Side-chain changes in an antibody Fv against a DUF4926 protein

The starting design was an antibody Fv modelled against a DUF4926 domain-containing protein from Spirochaetia. All structures and outcomes here are computed predictions, untested by experiment.

Target: MALQPGDEKTLNRPTFLHEGVFVIQGTLVRVVEVADGGDEVVVEYTDKEGFPHYIKGIRPEELK

Starting design: VH: EVQLVESGGGLVQPGGSLRLSCAASGFTSDDYEMSWVRQAPGKGLEWVASISSNDGTTDYADSVKGRFTISADTSKNTAYLQMNSLRAEDTAVYYCARIDQGPPPQLLWGQGTLVTVSS VL: DIQMTQSPSSLSASVGDRVTITCRASQDIRDELAWYQQKPGKAPKLLIYSADSLQSGVPSRFSGSGSGTDFTLTISSLQPEDFATYYCQQEYSNVRTFGQGTKVEIK

Predicted complex (target, then binder):
């Protein structure tokens, strides 16, 4: 099923550090950009302080 | 300040059960991952299980799947590892680890609790 | 499962030496590899995440490199407090795995 901008998904990958923040497995994210070919997407999550963060290189199988 | 304290280790016979606890204190974040990592005497580290606070997702090492269950009680700030059908090869020091999203982002480990499975 | 193979299993070195430890993954894990230090009787300590990013508070003599399947931890000038066992861990798969460890002994 093809991902589209605006889709809300849950991360299905181990917790990782991104720009000084641990992005916890199971975090709700929103797809904001689909890379050429649909192989990777950019997702957004909002931290506890209300700031958005953008993560590139997320693969479709890392979302559920 | 922030702390993780494991408890529940001890001596148990093969086929028996134990429940490990990992009590967290001083944390204020709702976004975290709790993990259990074990180390057999004189051996290396082995990841055992993880649980996400965000959606309750659990993952297990193949060596324990079907026998161990990780869970969390957010109201008590505590994670658990229910260990059933214990085997001699489960003998290890069991560490809990907690990753908090922050701010501040934190990775903490407990002191470890020894589980010995022996006749 | 993804196997992580470290080399060497152990080494002896003098204070001031450059020490290199390698870790090989059984499949491509991109840059999703961490390095840990463990001293006897203590819990592990994170040194490097995402293959080459230094964790806060870790001395700059530690560095990581690599992507795909081949990864390296380097200690540019070994110090007495670096006597420890070092582990790599892949965080690519939901079934996380550690390498078998490399024990660094000071001559």
């Amino acid at each position: 099923m093809a991902l589209q901008p605006g889709d809300e998904k849950t991360l299905n990958r181990p917790t990782f550090l991104h720009e000084g923040v641990f992005v916890i497995q199971g975090t709700l994210v929103r797809v904001v950009e689909v890379a050429d070919g649909g192989d990777e997407v950019v997702v957004e999550y909002t931290d506890k302080e209300g700031f958005p963060h953008y993560i590139k290189g997320i693969r479709p199988e890392e979302l559920k | 300040e922030v702390q993780l304290v494991e408890s529940g280790g001890g001596l148990v016979q093969p086929g028996g059960s134990l429940r490990l606890s990992c009590a967290a204190s001083g944390f204020t974040s709702d976004d975290y991952e709790m993990s259990w990592v074990r180390q057999a005497p004189g051996k290396g580290l082995e990841w055992v299980a993880s649980i996400s606070s965000n959606d309750g997702t659990t993952d297990y090492a193949d060596s324990v799947k079907g026998r161990f269950t990780i869970s969390a009680d957010t109201s008590k700030n505590t994670a658990y590892l229910q260990m059933n059908s214990l085997r001699a090869e489960d003998t290890a020091v069991y560490y809990c680890a907690r990753i908090d999203q922050g701010p501040p982002p934190q990775l903490l480990w407990g002191q470890g609790t020894l589980v010995t499975v022996s006749s | 499962d993804i196997q992580m193979t470290q080399s060497p299993s152990s080494l002896s070195a003098s204070v001031g030496d450059r020490v290199t430890i390698t870790c090989r993954a059984s499949q491509d894990i991109r840059d999703e590899l961490a390095w840990y230090q463990q001293k006897p009787g203590k819990a592990p300590k994170l040194l490097i995440y995402s293959a080459d990013s230094l964790q806060s508070g870790v001395p700059s003599r530690f560095s990581g490199s690599g992507s795909g399947t081949d990864f390296t931890l380097t200690i540019s000038s070994l110090q007495p407090e670096d006597f420890a066992t070092y582990y790599c861990q892949q965080e690519y798969s939901n079934v996380r795995t550690f390498g078998q460890g490399t024990k660094v002994e000071i001559k």

H: and L: mark the binder's heavy and light chains, and target residues have no prefix. Numbering is sequential along each chain.

CDR-H3 lay against Thr15, Phe22 and Ile24, while CDR-H2 met Gln25 through Thr27. H:Asp31 and H:Asp55 formed salt bridges with Lys48 and Lys64, respectively. CDR-L1 faced a charged patch of Arg13, Arg59 and Glu62, and CDR-L3 reached Asn12 and Pro14.

The first variant, L:Asn94Ala, left predicted affinity about the same and was not kept. This CDR-L3 residue lost its hydrogen bond to Asn12 and only grazed Pro14, suggesting that the bond contributed little.

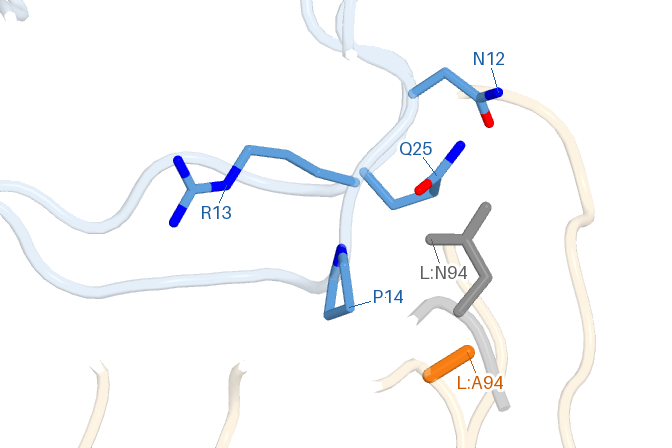
L:Asn94Ala with Asn12, Arg13, Pro14 and Gln25, showing the old side chain in gray, the new in orange and target residues in blue. The close-ups each come from a single predicted structure, whose polar contacts are dashed; a bond that most other predictions lack is treated as absent in the text.

L:Glu32Tyr was expected to enhance affinity and gave the new working design. The CDR-L1 glutamate had formed a salt bridge with Arg13 but sat close to the like charge of Glu62. Tyrosine hydrogen-bonded to both and lay against them. A neutral, polar ring probably suited this mixed patch by engaging both charges without repulsion.

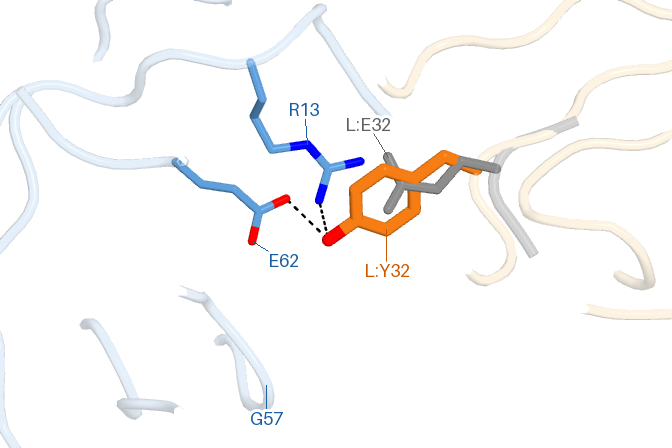
L:Glu32Tyr with Arg13, Gly57 and Glu62.

With H:Asn54Gln in CDR-H2, predicted affinity rose, and the change was carried forward. Glutamine kept the contacts with Ile24 and Gly26 and replaced a hydrogen bond to Thr27 with packing. Its extra methylene may have let it fit this surface more comfortably.

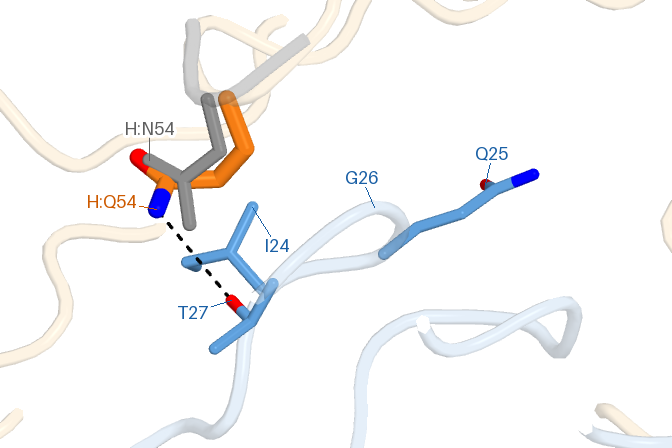
H:Asn54Gln beside the stretch from Ile24 to Thr27.

H:Asp55Glu made little difference to predicted affinity and was set aside. Aspartate had touched Gly26 and paired with Lys64, whereas the longer glutamate found no lasting contact. New packing between H:Gln54 and Gln25 may have offset the loss.

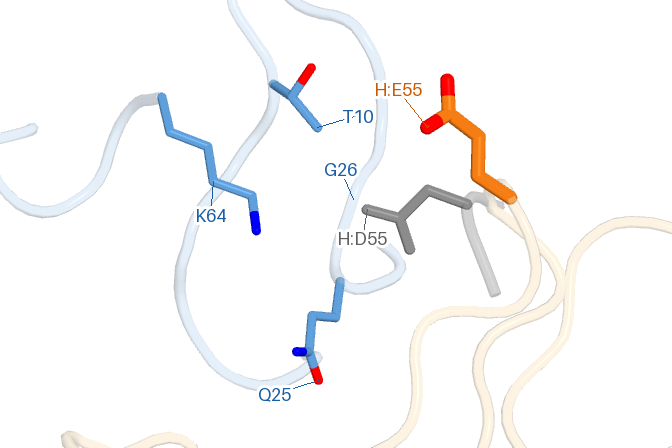
H:Asp55Glu with Gln25, Gly26 and Lys64.

For L:Arg96Tyr in CDR-L3, predicted affinity fell sharply, so arginine stayed. Tyrosine still rested on Pro14 and added a hydrogen bond to the Thr15 backbone, but H:Asp59 lost its bond to Gln25. The ring, or the missing charge, may have disturbed neighbouring residues, though the contacts hardly explained so large a fall.

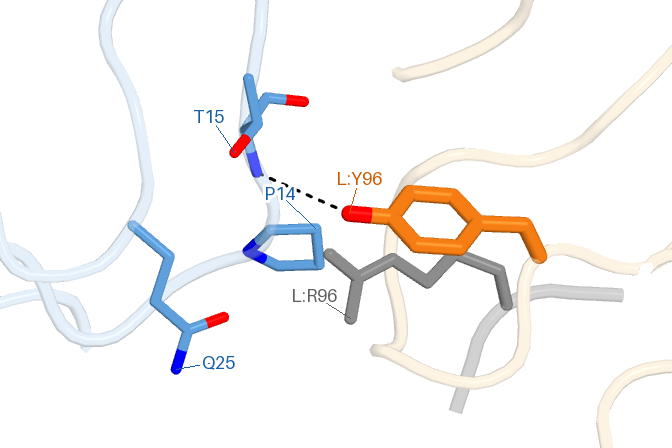
L:Arg96Tyr with Pro14, Thr15 and Gln25.

The framework change L:Tyr49Leu was expected to leave affinity essentially unchanged and was not adopted. Leucine preserved the contact with Leu17 and also reached Phe22. Either side chain seemed adequate for this hydrophobic spot.

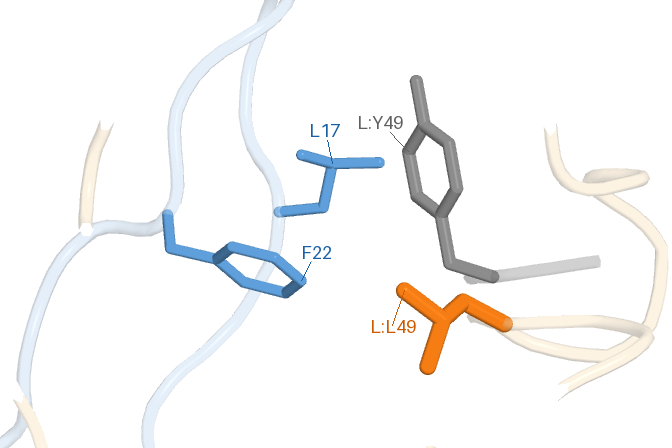
L:Tyr49Leu beside Leu17 and Phe22.

Predicted affinity held roughly level with H:Ile99Ala in CDR-H3, and the working design kept isoleucine. Alanine retained contact with Phe22 but no longer reached Thr15. H:Glu33 now packed against that threonine, perhaps compensating.

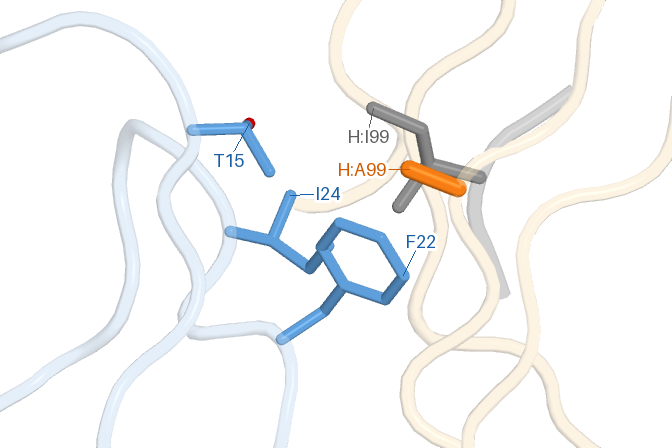
H:Ile99Ala with Thr15, Phe22 and Ile24.

H:Asp31Leu in CDR-H1 had no clear effect on predicted affinity and was dropped. Leucine lay against Lys48, as aspartate had, but could not form the salt bridge. That ion pair apparently added little, as often happens when water competes for the charges.

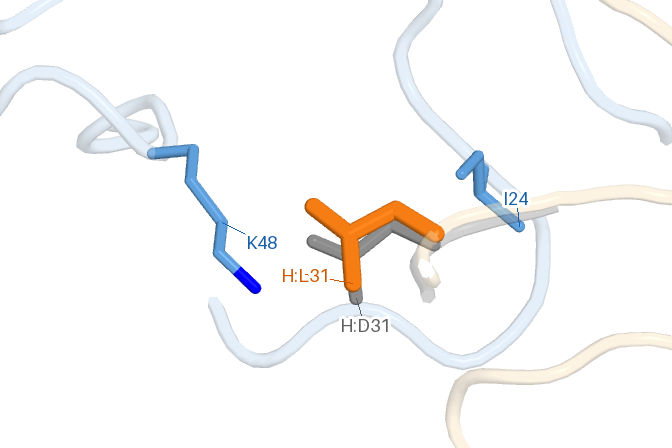
H:Asp31Leu with Ile24 and Lys48.

H:Asp59Tyr in CDR-H2 was expected to reduce affinity and was rejected. Tyrosine kept a hydrogen bond to Gln25 and added packing there, while H:Asp55 lost its salt bridge with Lys64. The added bulk or lost charge may have unsettled the loop. The broken bridge alone was an unlikely cause, since H:Asp55Glu had tolerated its loss.

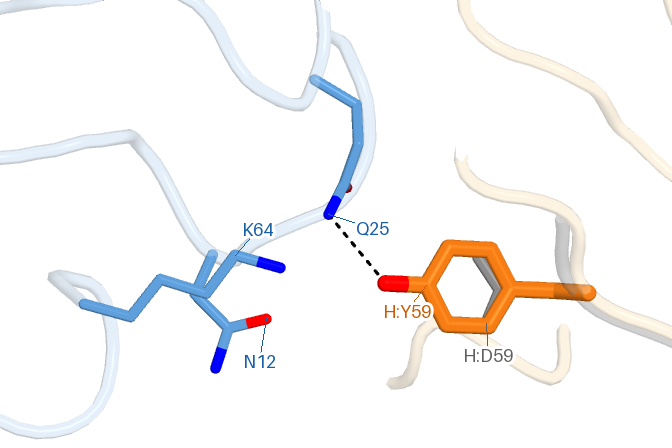
H:Asp59Tyr with Asn12, Gln25 and Lys64.

With H:Asp55Thr, predicted affinity fell, and aspartate was retained. Threonine still touched Gly26 but lacked the Lys64 salt bridge, and neighbouring H:Gln54 lost its packing on Ile24, Gly26 and Thr27. Given the result with glutamate, that lost packing or the removal of negative charge seemed more important than the bridge itself.

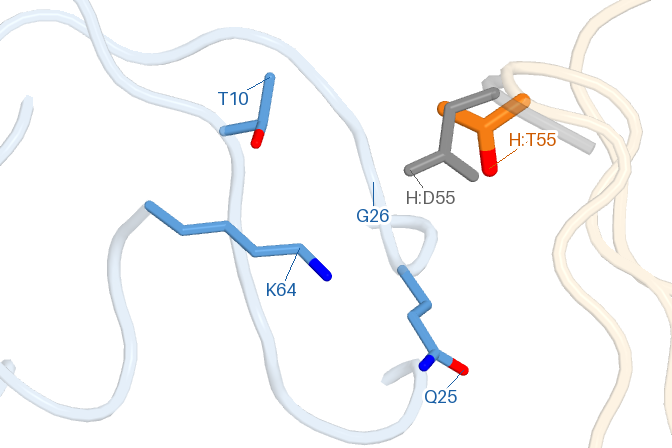
H:Asp55Thr with Gln25, Gly26 and Lys64.

L:Arg96Asn lowered predicted affinity and was not kept. The shorter side chain only brushed Pro14, and the bond from H:Asp59 to Gln25 disappeared, although H:Ile99Ala had lost that bond without penalty. Both replacements at this position suggested that arginine's combination of reach and charge mattered.

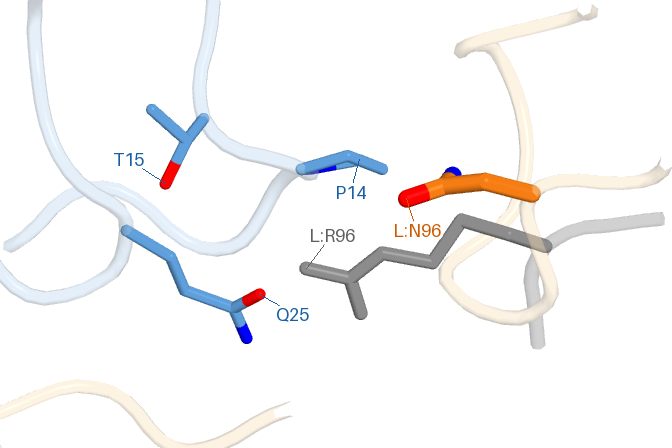
L:Arg96Asn with Pro14, Thr15 and Gln25.

The CDR-L3 variant L:Ser93Tyr was expected to reduce affinity, so serine remained. Both residues made only glancing contact with Pro14. Elsewhere, H:Ser52 gained packing on Gln25 and the L:Glu91 backbone bonded to Arg13, so the contacts did not account for the decline.

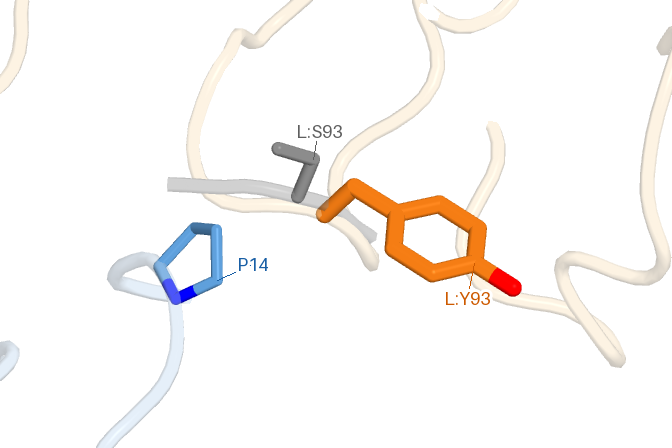
L:Ser93Tyr near Pro14.

H:Ser52Asp in CDR-H2 brought a fall in predicted affinity and was discarded. Serine had hydrogen-bonded to the Gln25 backbone, while aspartate merely rested against that residue. A hydroxyl can donate a hydrogen bond and a charged carboxylate cannot, which may explain the preference.

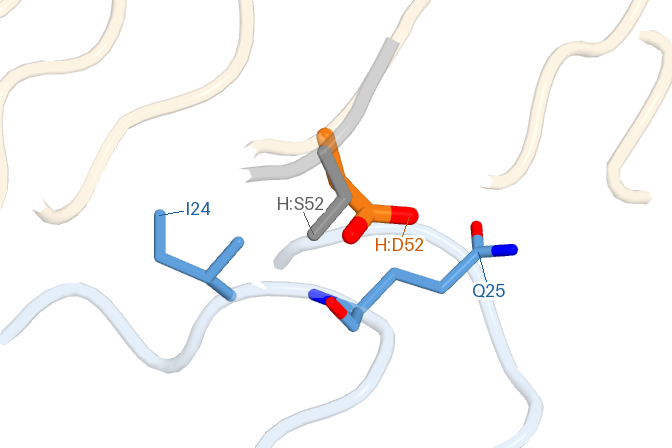
H:Ser52Asp beside Ile24 and Gln25.

With H:Pro105Asn in CDR-H3, predicted affinity rose, and the change joined the working design. Proline had packed against Phe22, whereas asparagine hydrogen-bonded to the backbone of Gly20 and Phe22. H:Gln101 also gained a bond to the Ile24 backbone, and H:Ile99 packed against Ile24. These gains probably outweighed losses elsewhere, including the bond from H:Asp59 to Gln25.

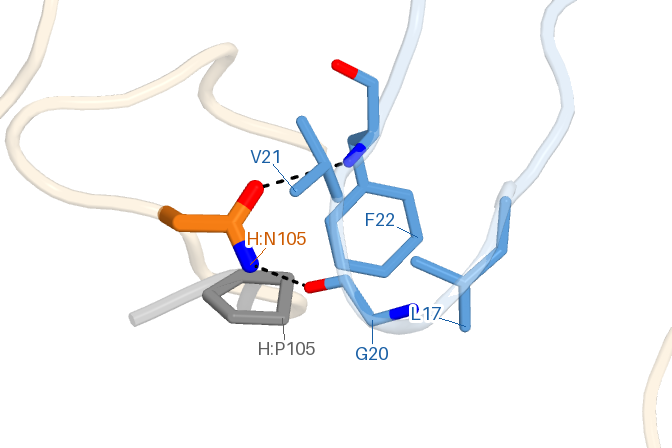
H:Pro105Asn with Leu17, Gly20, Val21 and Phe22.

H:Gly102Thr, in the same loop, was expected to reduce affinity and was not carried forward. Glycine had skimmed Tyr45 and Lys48, and threonine made similarly faint contact with Val21 and Lys48. However, H:Asn105 lost its bond to Gly20 and H:Pro103 its packing on Lys48. The loop may have needed glycine's backbone freedom to place those neighbours.

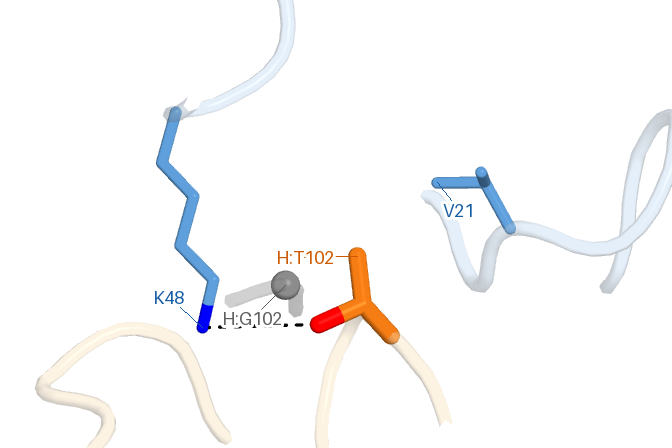
H:Gly102Thr with Val21 and Lys48.

The best design overall combined L:Glu32Tyr, H:Asn54Gln and H:Pro105Asn. Its predicted affinity was far above that of the starting design, and its interface was modelled with confidence.

Final design: VH: EVQLVESGGGLVQPGGSLRLSCAASGFTSDDYEMSWVRQAPGKGLEWVASISSQDGTTDYADSVKGRFTISADTSKNTAYLQMNSLRAEDTAVYYCARIDQGPPNQLLWGQGTLVTVSS VL: DIQMTQSPSSLSASVGDRVTITCRASQDIRDYLAWYQQKPGKAPKLLIYSADSLQSGVPSRFSGSGSGTDFTLTISSLQPEDFATYYCQQEYSNVRTFGQGTKVEIK

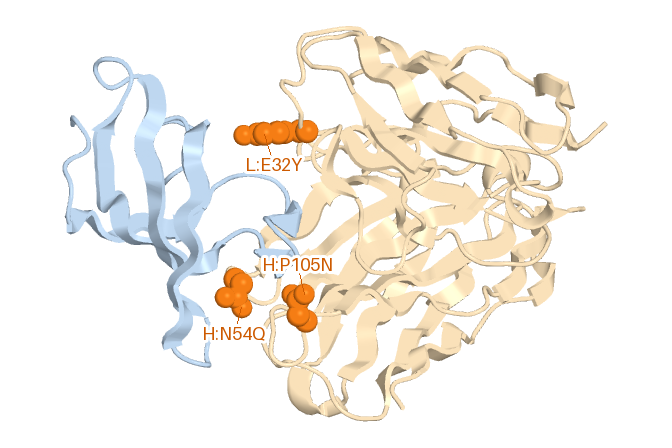
The final complex, with the target in pale blue, the binder in pale orange and the changed side chains as orange spheres.

The predictions favored a binder that combined packing around Phe22 and Ile24 with hydrogen bonds to the target backbone between Gly20 and Gln25. H:Asn105, H:Gln101 and the small hydroxyl of H:Ser52 supplied those bonds, while H:Ile99, H:Leu107 and the longer amide of H:Gln54 supplied packing. At Arg13 and Glu62, they favored neutral, polar L:Tyr32 over an acid, with L:Arg30 pairing with Glu40 and Glu62. The roles of H:Gln101, H:Leu107 and L:Arg30 rested on modelled contacts alone, since none was varied.

They also favored keeping an acidic residue at H:55, aspartate at H:59, arginine at L:96 and glycine at H:102. Positions L:94, L:49, H:31 and H:99 tolerated the replacements tried, without benefit. The changes to avoid were tyrosine at H:59, L:93 and especially L:96, asparagine at L:96, a carboxylate at H:52, and threonine at H:55 or H:102.